Sequence changes in a nanobody modelled against a DUF3247 domain-containing protein

Target, DUF3247 domain-containing protein from Xanthomonadaceae (possibly one domain of a longer chain): MQGSHQETRMSQQPPTLVTSRDAVAKIEHWITLLDDEAIVRVTRDSDVVEGVVAVRPTIEAFRNDAGEEGHNALLRLDAVEPRQTPQYVWLSDVRDIERLGTD
Starting nanobody: QVQLVESGGGLVQAGGSLRLSCAASGFTVSNYFMHWYRQAPGKEREWVAAILPGNGKAHYADSVKGRFTISRDNAKNTVYLQMNSLKPEDTAVYYCNVLIYNPDGGNTDYWGQGTQVTVSA

All structures and binding effects described here are computed; none is measured, and whether any of these proteins binds in reality is unknown. Residues are numbered sequentially along each chain, not by an antibody scheme.

The target site combines strand residues (I39, R41, V48, V49, E50, Q87, E98) with loop residues (V80, E81, Q84, T85, L100 to D103). It is a greasy surface edged with acidic groups, with R41 as a basic spot. In the starting nanobody, CDR1 places F33 on I39, V80 and L100, Y32 on E81, and H35 against E50. In CDR2, P53 covers V80 and E81, while H59 lies by I39 and G101. In CDR3, L99 covers V48, V49 and E50, and D109 pairs with R41. Each mutant below is compared with the baseline, the best design up to that point.

The first mutant carries H59R. In CDR2, H59 packs against target I39 and G101 and hydrogen-bonds to the backbone of T102. Predicted binding is greatly reduced, and the baseline stays as it is. The model finds no reliable placement for R59, so the contacts cannot explain the drop.

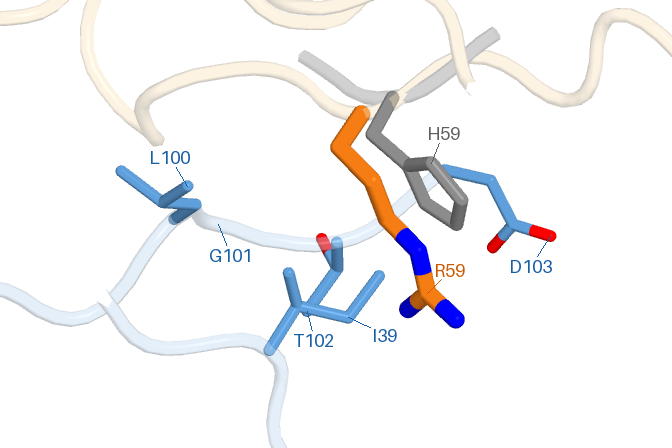
Binder replacement H59R, old side chain gray and new one orange, near target residues I39, L100, G101, T102 and D103 in blue. Each close-up shows one of several predicted models, with close polar atoms joined by dashes; the text goes by what most predictions agree on, which may be fewer bonds.

The next mutant combines F33L in CDR1 with G106T in CDR3. F33 touches I39, V80 and L100; G106 has no lasting contact with the target. Predicted binding is essentially unchanged, and the baseline is kept. L33 holds only V80, probably because it is smaller than phenylalanine, and T106 touches nothing steadily. Binder R45 also comes near target R41, a pairing of like charges.

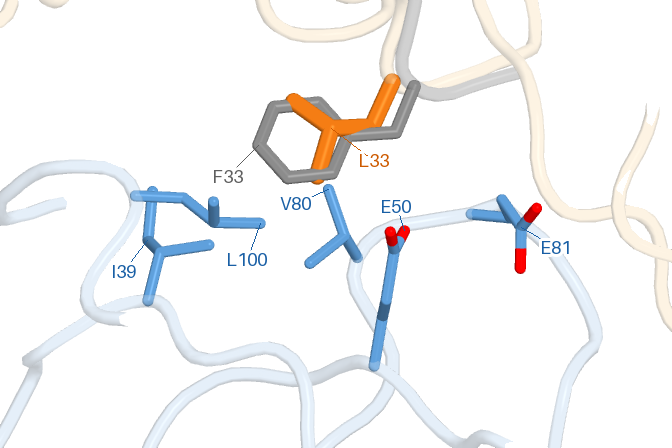
Binder replacement F33L near target residues I39, E50, V80, E81 and L100.

F33L returns, now with Y101H in CDR3. Y101 packs on Q84 and hydrogen-bonds to the backbone of E50. This mutant is predicted to bind better and becomes the baseline. H101 keeps the E50 backbone bond, adds side-chain hydrogen bonds to E81 and Q84, and packs on V49, E50 and Q84; its own backbone also bonds to E81. L33 again keeps only V80. A compact, polar ring plausibly suits this acidic and polar patch, although Y101H is not tested alone.

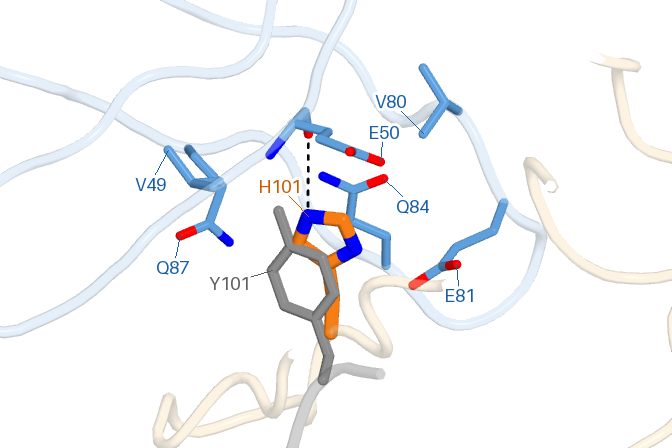
Binder replacement Y101H near target residues V49, E50, V80, E81, Q84 and Q87.

H59R is now tried on this baseline together with G106T. H59 packs on I39 and G101, and G106 still makes no steady contact. The mutant is predicted to bind better, and both replacements are carried forward. R59 packs on I39 and hydrogen-bonds to the backbone of G101, while H101 gains packing on Q87 but loses its bond to the E50 backbone. Arginine's positive charge may suit the acidic surroundings. Why it fares so differently from the first mutant is unresolved, since both the background and residue 106 differ.

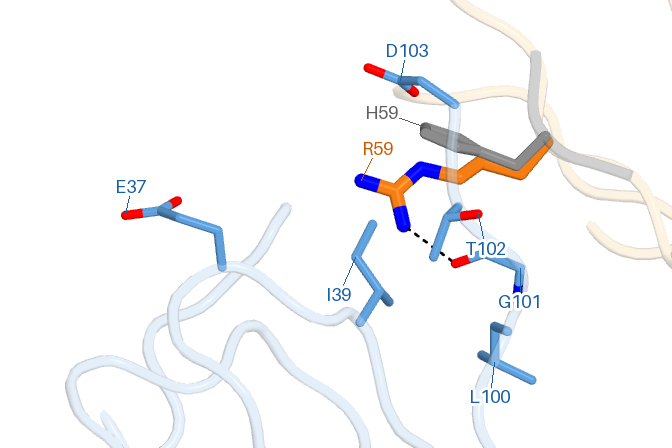
Binder replacement H59R near target residues E37, I39, L100, G101, T102 and D103.

Two CDR3 replacements follow, G105S and N107S. G105 grazes Q87, and N107 hydrogen-bonds to the backbone of V48. Predicted binding falls sharply, so the baseline stands. S107 retains the V48 bond, but S105 has no steady contact. Elsewhere, the K57 salt bridge with D103, the R59 bond to G101 and the H101 packing on Q87 disappear. Losing the charge pairing may contribute, but the two replacements cannot be separated.

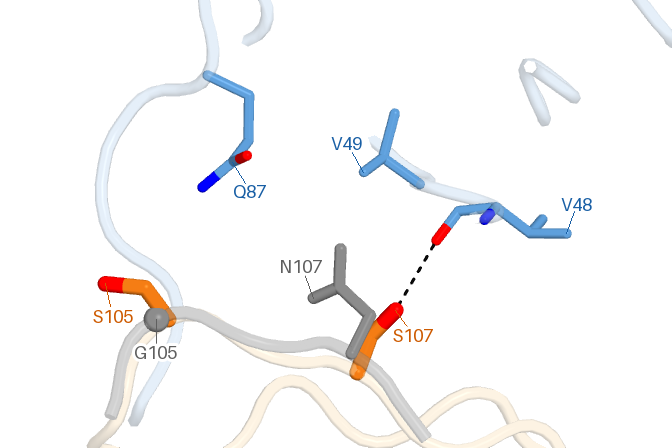
Binder replacements N107S and G105S near target residues V48, V49 and Q87.

The next mutant pairs N31S in CDR1 with L52I in CDR2. N31 only brushes E81, and L52 lightly touches I39 and V80. Predicted binding is unchanged, and neither replacement is adopted. S31 still only brushes E81, while I52 packs on V80. R59 gains packing on D103 as K57 loses its salt bridge there. The near-neutral result fits the modest change in side-chain character at both positions.

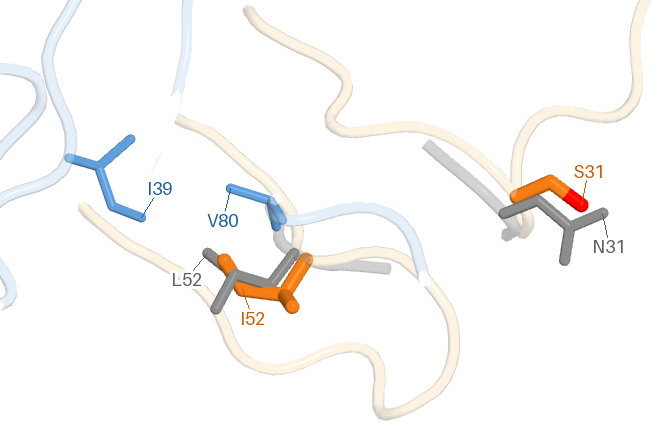
Binder replacements L52I and N31S near target residues I39 and V80.

Y32N in CDR1 is then combined with L52K in CDR2. Y32 packs on E81; L52 makes its light contact with I39 and V80. Predicted binding is reduced, and the baseline does not change. N32 loses touch with the target. K52 forms a salt bridge with D103, but K57 gives up its own, and R59 loses I39 and the G101 backbone. One likely reason is that the new positive charge merely replaces an existing pairing with D103.

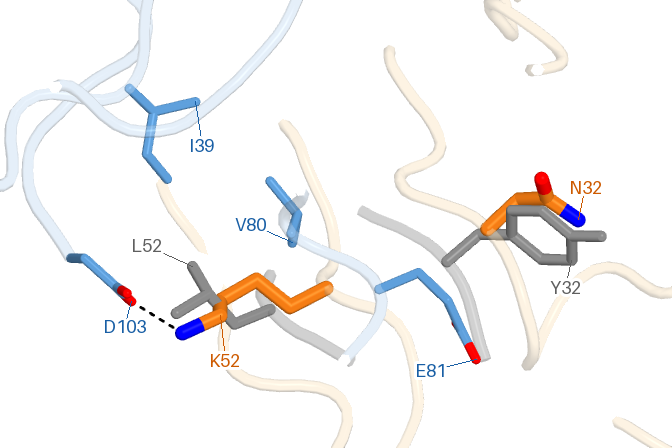
Binder replacements L52K and Y32N near target residues I39, V80, E81 and D103.

L52H is tested alone. The leucine it replaces still has only that light contact with I39 and V80. The mutant is predicted to bind better, and H52 enters the baseline. H52 packs on V80, R59 adds a hydrogen bond to the backbone of L100, and K65 gains one to T102. An aromatic yet polar ring may suit the edge of this greasy patch.

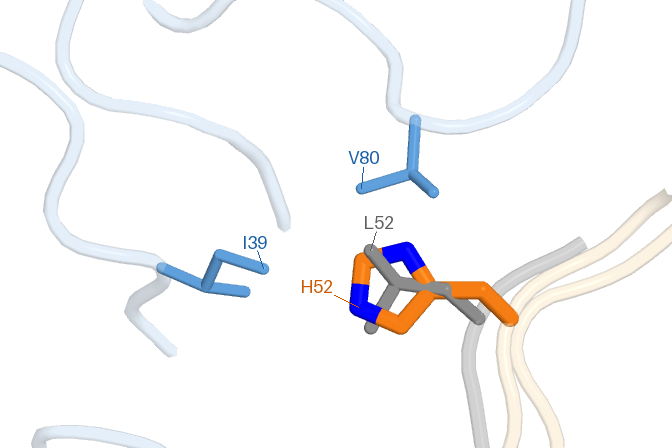
Binder replacement L52H near target residues I39 and V80.

The following mutant joins H35S in CDR1 to D109T in CDR3. H35 packs on and hydrogen-bonds to E50, and D109 forms a salt bridge with R41. Predicted binding is much worse, leaving the baseline in place. Neither new residue has a dependable modelled position. Threonine cannot supply the negative charge that pairs with R41, a plausible part of the loss, but the share of each replacement is unknown.

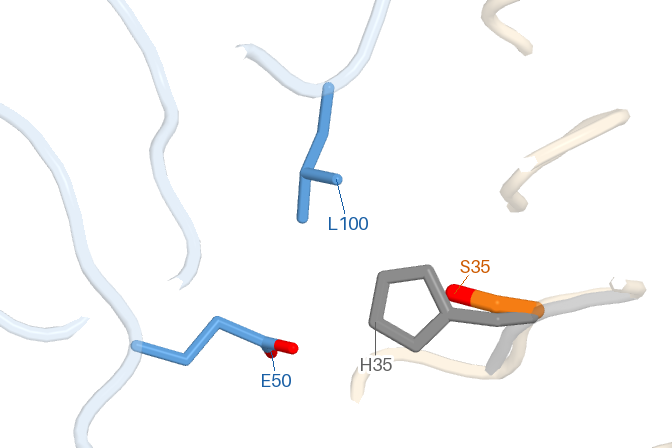
Binder replacement H35S, with the mutant laid onto the earlier design's pose, near target residues E50 and L100.

R59H restores the original CDR2 histidine, alongside N107T in CDR3. R59 packs on I39, hydrogen-bonds to the backbones of L100 and G101, and forms a salt bridge with D103. N107 bonds to the V48 backbone and to Q87. The mutant is predicted to bind far worse, and the baseline is retained. H59 packs on I39, G101 and D103 and bonds to the T102 backbone; T107 keeps V48 but loses Q87. The loss of arginine's full charge beside D103 is a likely factor, though not an isolated one.

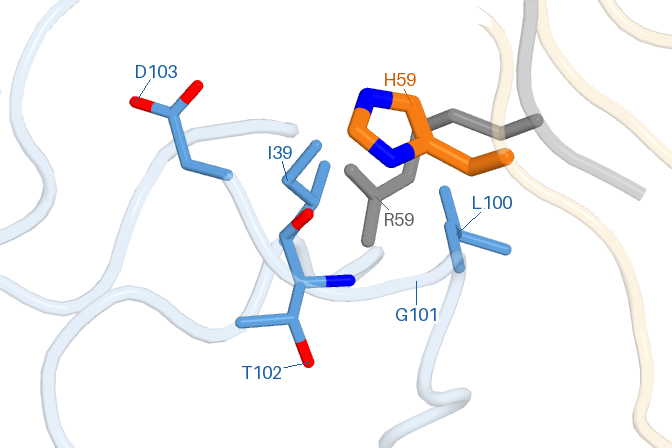
Binder replacement R59H near target residues I39, L100, G101, T102 and D103.

In the next mutant, H35W in CDR1 accompanies P53L in CDR2. H35 packs on and bonds to E50, while P53 packs on V80 and E81. A large reduction in predicted binding follows, and the baseline holds. The model gives no trustworthy position for W35 or L53. Tryptophan may simply be too bulky for the space histidine occupies, but the contacts cannot confirm this.

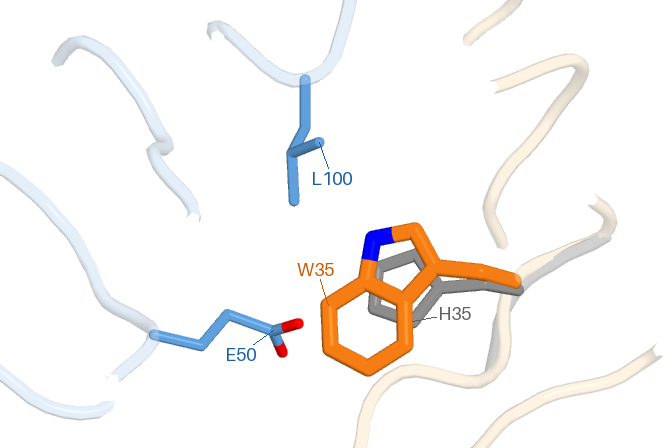
Binder replacement H35W, with the mutant laid onto the earlier design's pose, near target residues E50 and L100.

N107P changes CDR3 alone. N107 hydrogen-bonds to the V48 backbone and to Q87. Predicted binding is much reduced, so N107 remains in the baseline. P107 packs on V48 but makes neither hydrogen bond, as expected of a side chain with no polar group. New contacts with P82 and D47 appear elsewhere, without offsetting the loss.

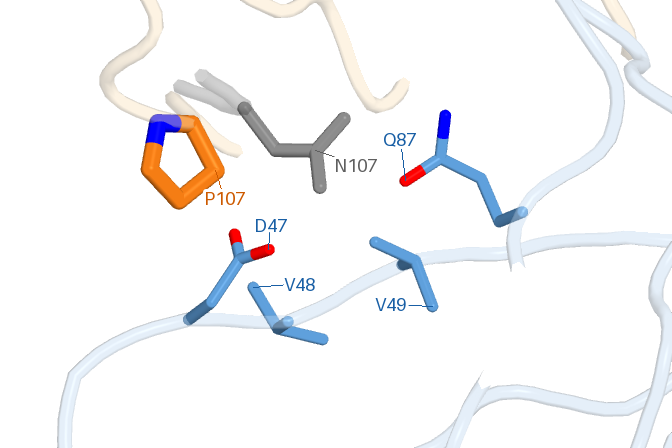
Binder replacement N107P near target residues D47, V48, V49 and Q87.

G105Q is also made alone. G105 only grazes Q87. This mutant is predicted to bind worse, and the baseline keeps its glycine. Q105 finds no steady contact, and H52 loses its packing on V80, although H101 gains packing on E50 and a bond to its backbone. The extra size at 105 may disturb the fit without adding a contact.

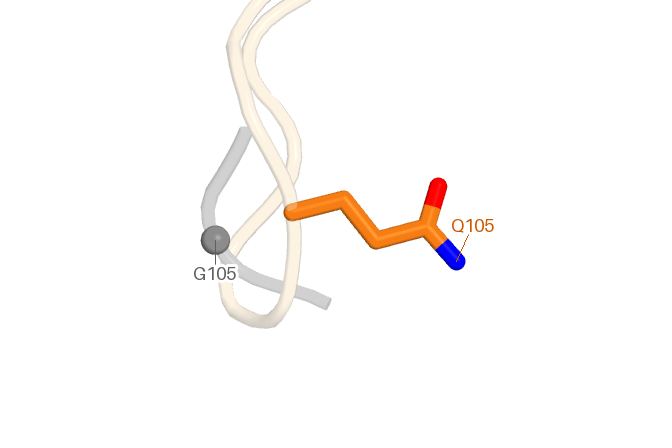
Binder replacement G105Q, with the old binder laid onto the new pose; no target residue is close enough to be drawn.

H52I puts an aliphatic side chain at the CDR2 position where H52 packs on V80. Predicted binding is reduced, and H52 is kept. I52 still packs on V80, but R59 loses its hydrogen bond to the L100 backbone. Greasy contact alone therefore seems insufficient here, and the ring's polarity may matter.

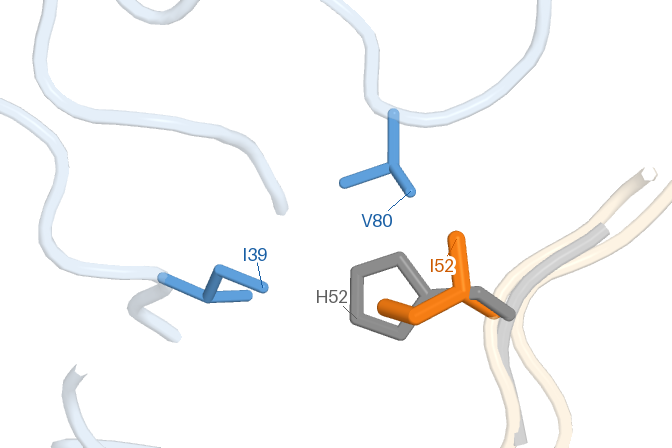
Binder replacement H52I near target residues I39 and V80.

P53V and K57R, both in CDR2, come next. P53 packs on V80 and E81, and K57 lightly touches D103. Predicted binding drops heavily, and the baseline persists. V53 keeps V80 but loses E81, R57 touches D103 as lightly as before, and the L33 backbone bond to E81 is gone. These changes only partly account for so large a drop.

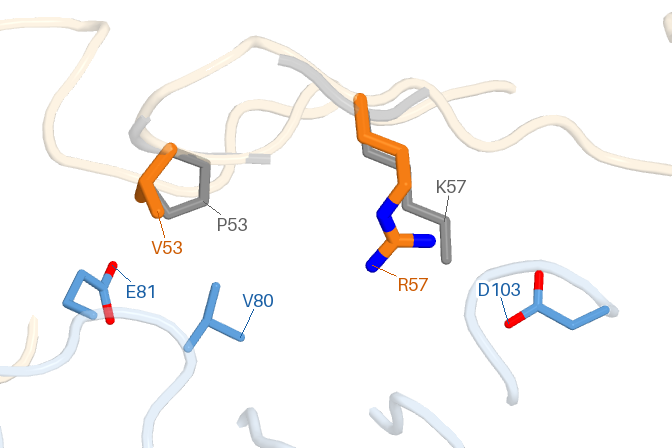
Binder replacements P53V and K57R near target residues V80, E81 and D103.

The last mutant unites L33I in CDR1 with R59L in CDR2. L33 packs on V80 and bonds to E81 through its backbone; R59 packs on I39, bonds to the L100 and G101 backbones, and pairs with D103. The mutant is predicted to bind much worse, and the baseline is final. I33 keeps V80 but not the E81 bond. L59 packs on I39 and T102, but an uncharged side chain cannot replace the salt bridge, a probable contributor.

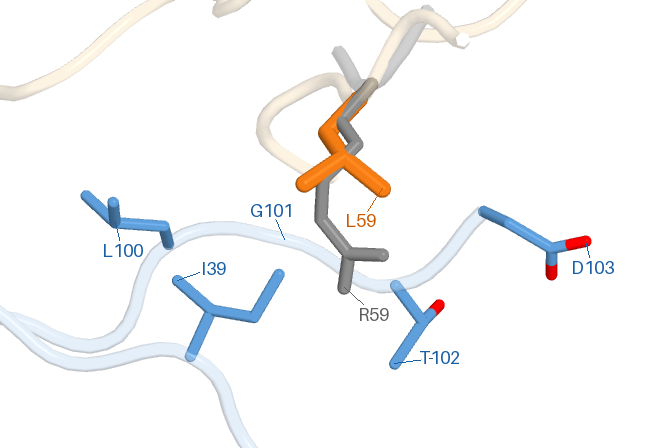
Binder replacement R59L near target residues I39, L100, G101, T102 and D103.

The best design overall thus carries F33L, L52H, H59R, Y101H and G106T, and is predicted to bind far better than the starting nanobody.
Final nanobody: QVQLVESGGGLVQAGGSLRLSCAASGFTVSNYLMHWYRQAPGKEREWVAAIHPGNGKARYADSVKGRFTISRDNAKNTVYLQMNSLKPEDTAVYYCNVLIHNPDGTNTDYWGQGTQVTVSA

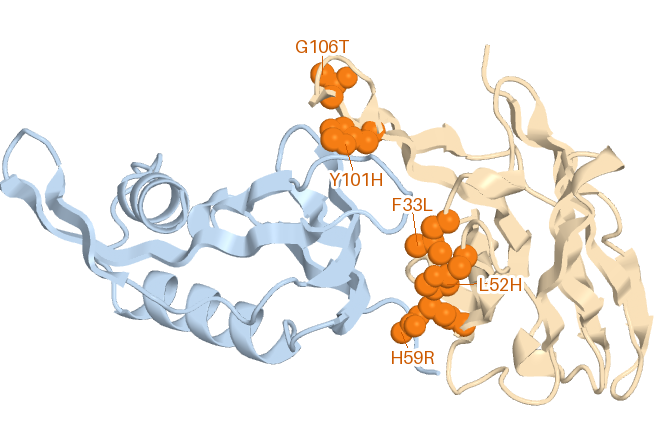
The whole final complex, target pale blue and binder pale orange, with side chains that differ from the start shown as orange spheres.

For this target, the predictions favor a binder that covers the greasy patch while answering the charges around it. At 59 they favor arginine, which reaches I39, the L100 and G101 backbones and D103, but only in the later background; histidine and leucine there fare much worse, each alongside a second replacement. At 52, histidine is the clearest preference: it improves on leucine, and isoleucine is worse. At 101, histidine suits the polar patch around Q84 and Q87, though it is tested only with F33L. Leucine at 33 is acceptable against V80.

N107 is best left alone: proline is much worse by itself, and serine and threonine appear only in poor combinations, even though both keep the V48 bond. Glycine at 105 is preferred to glutamine, and probably to serine. The predictions also favor keeping H35 against E50, P53 over V80 and E81, and D109 opposite R41, with less certainty because each is changed only in company. T106 is tolerated but has no visible role. What to avoid is bulk that finds no contact, loss of charge beside D103 or R41, and another basic residue that only competes for D103.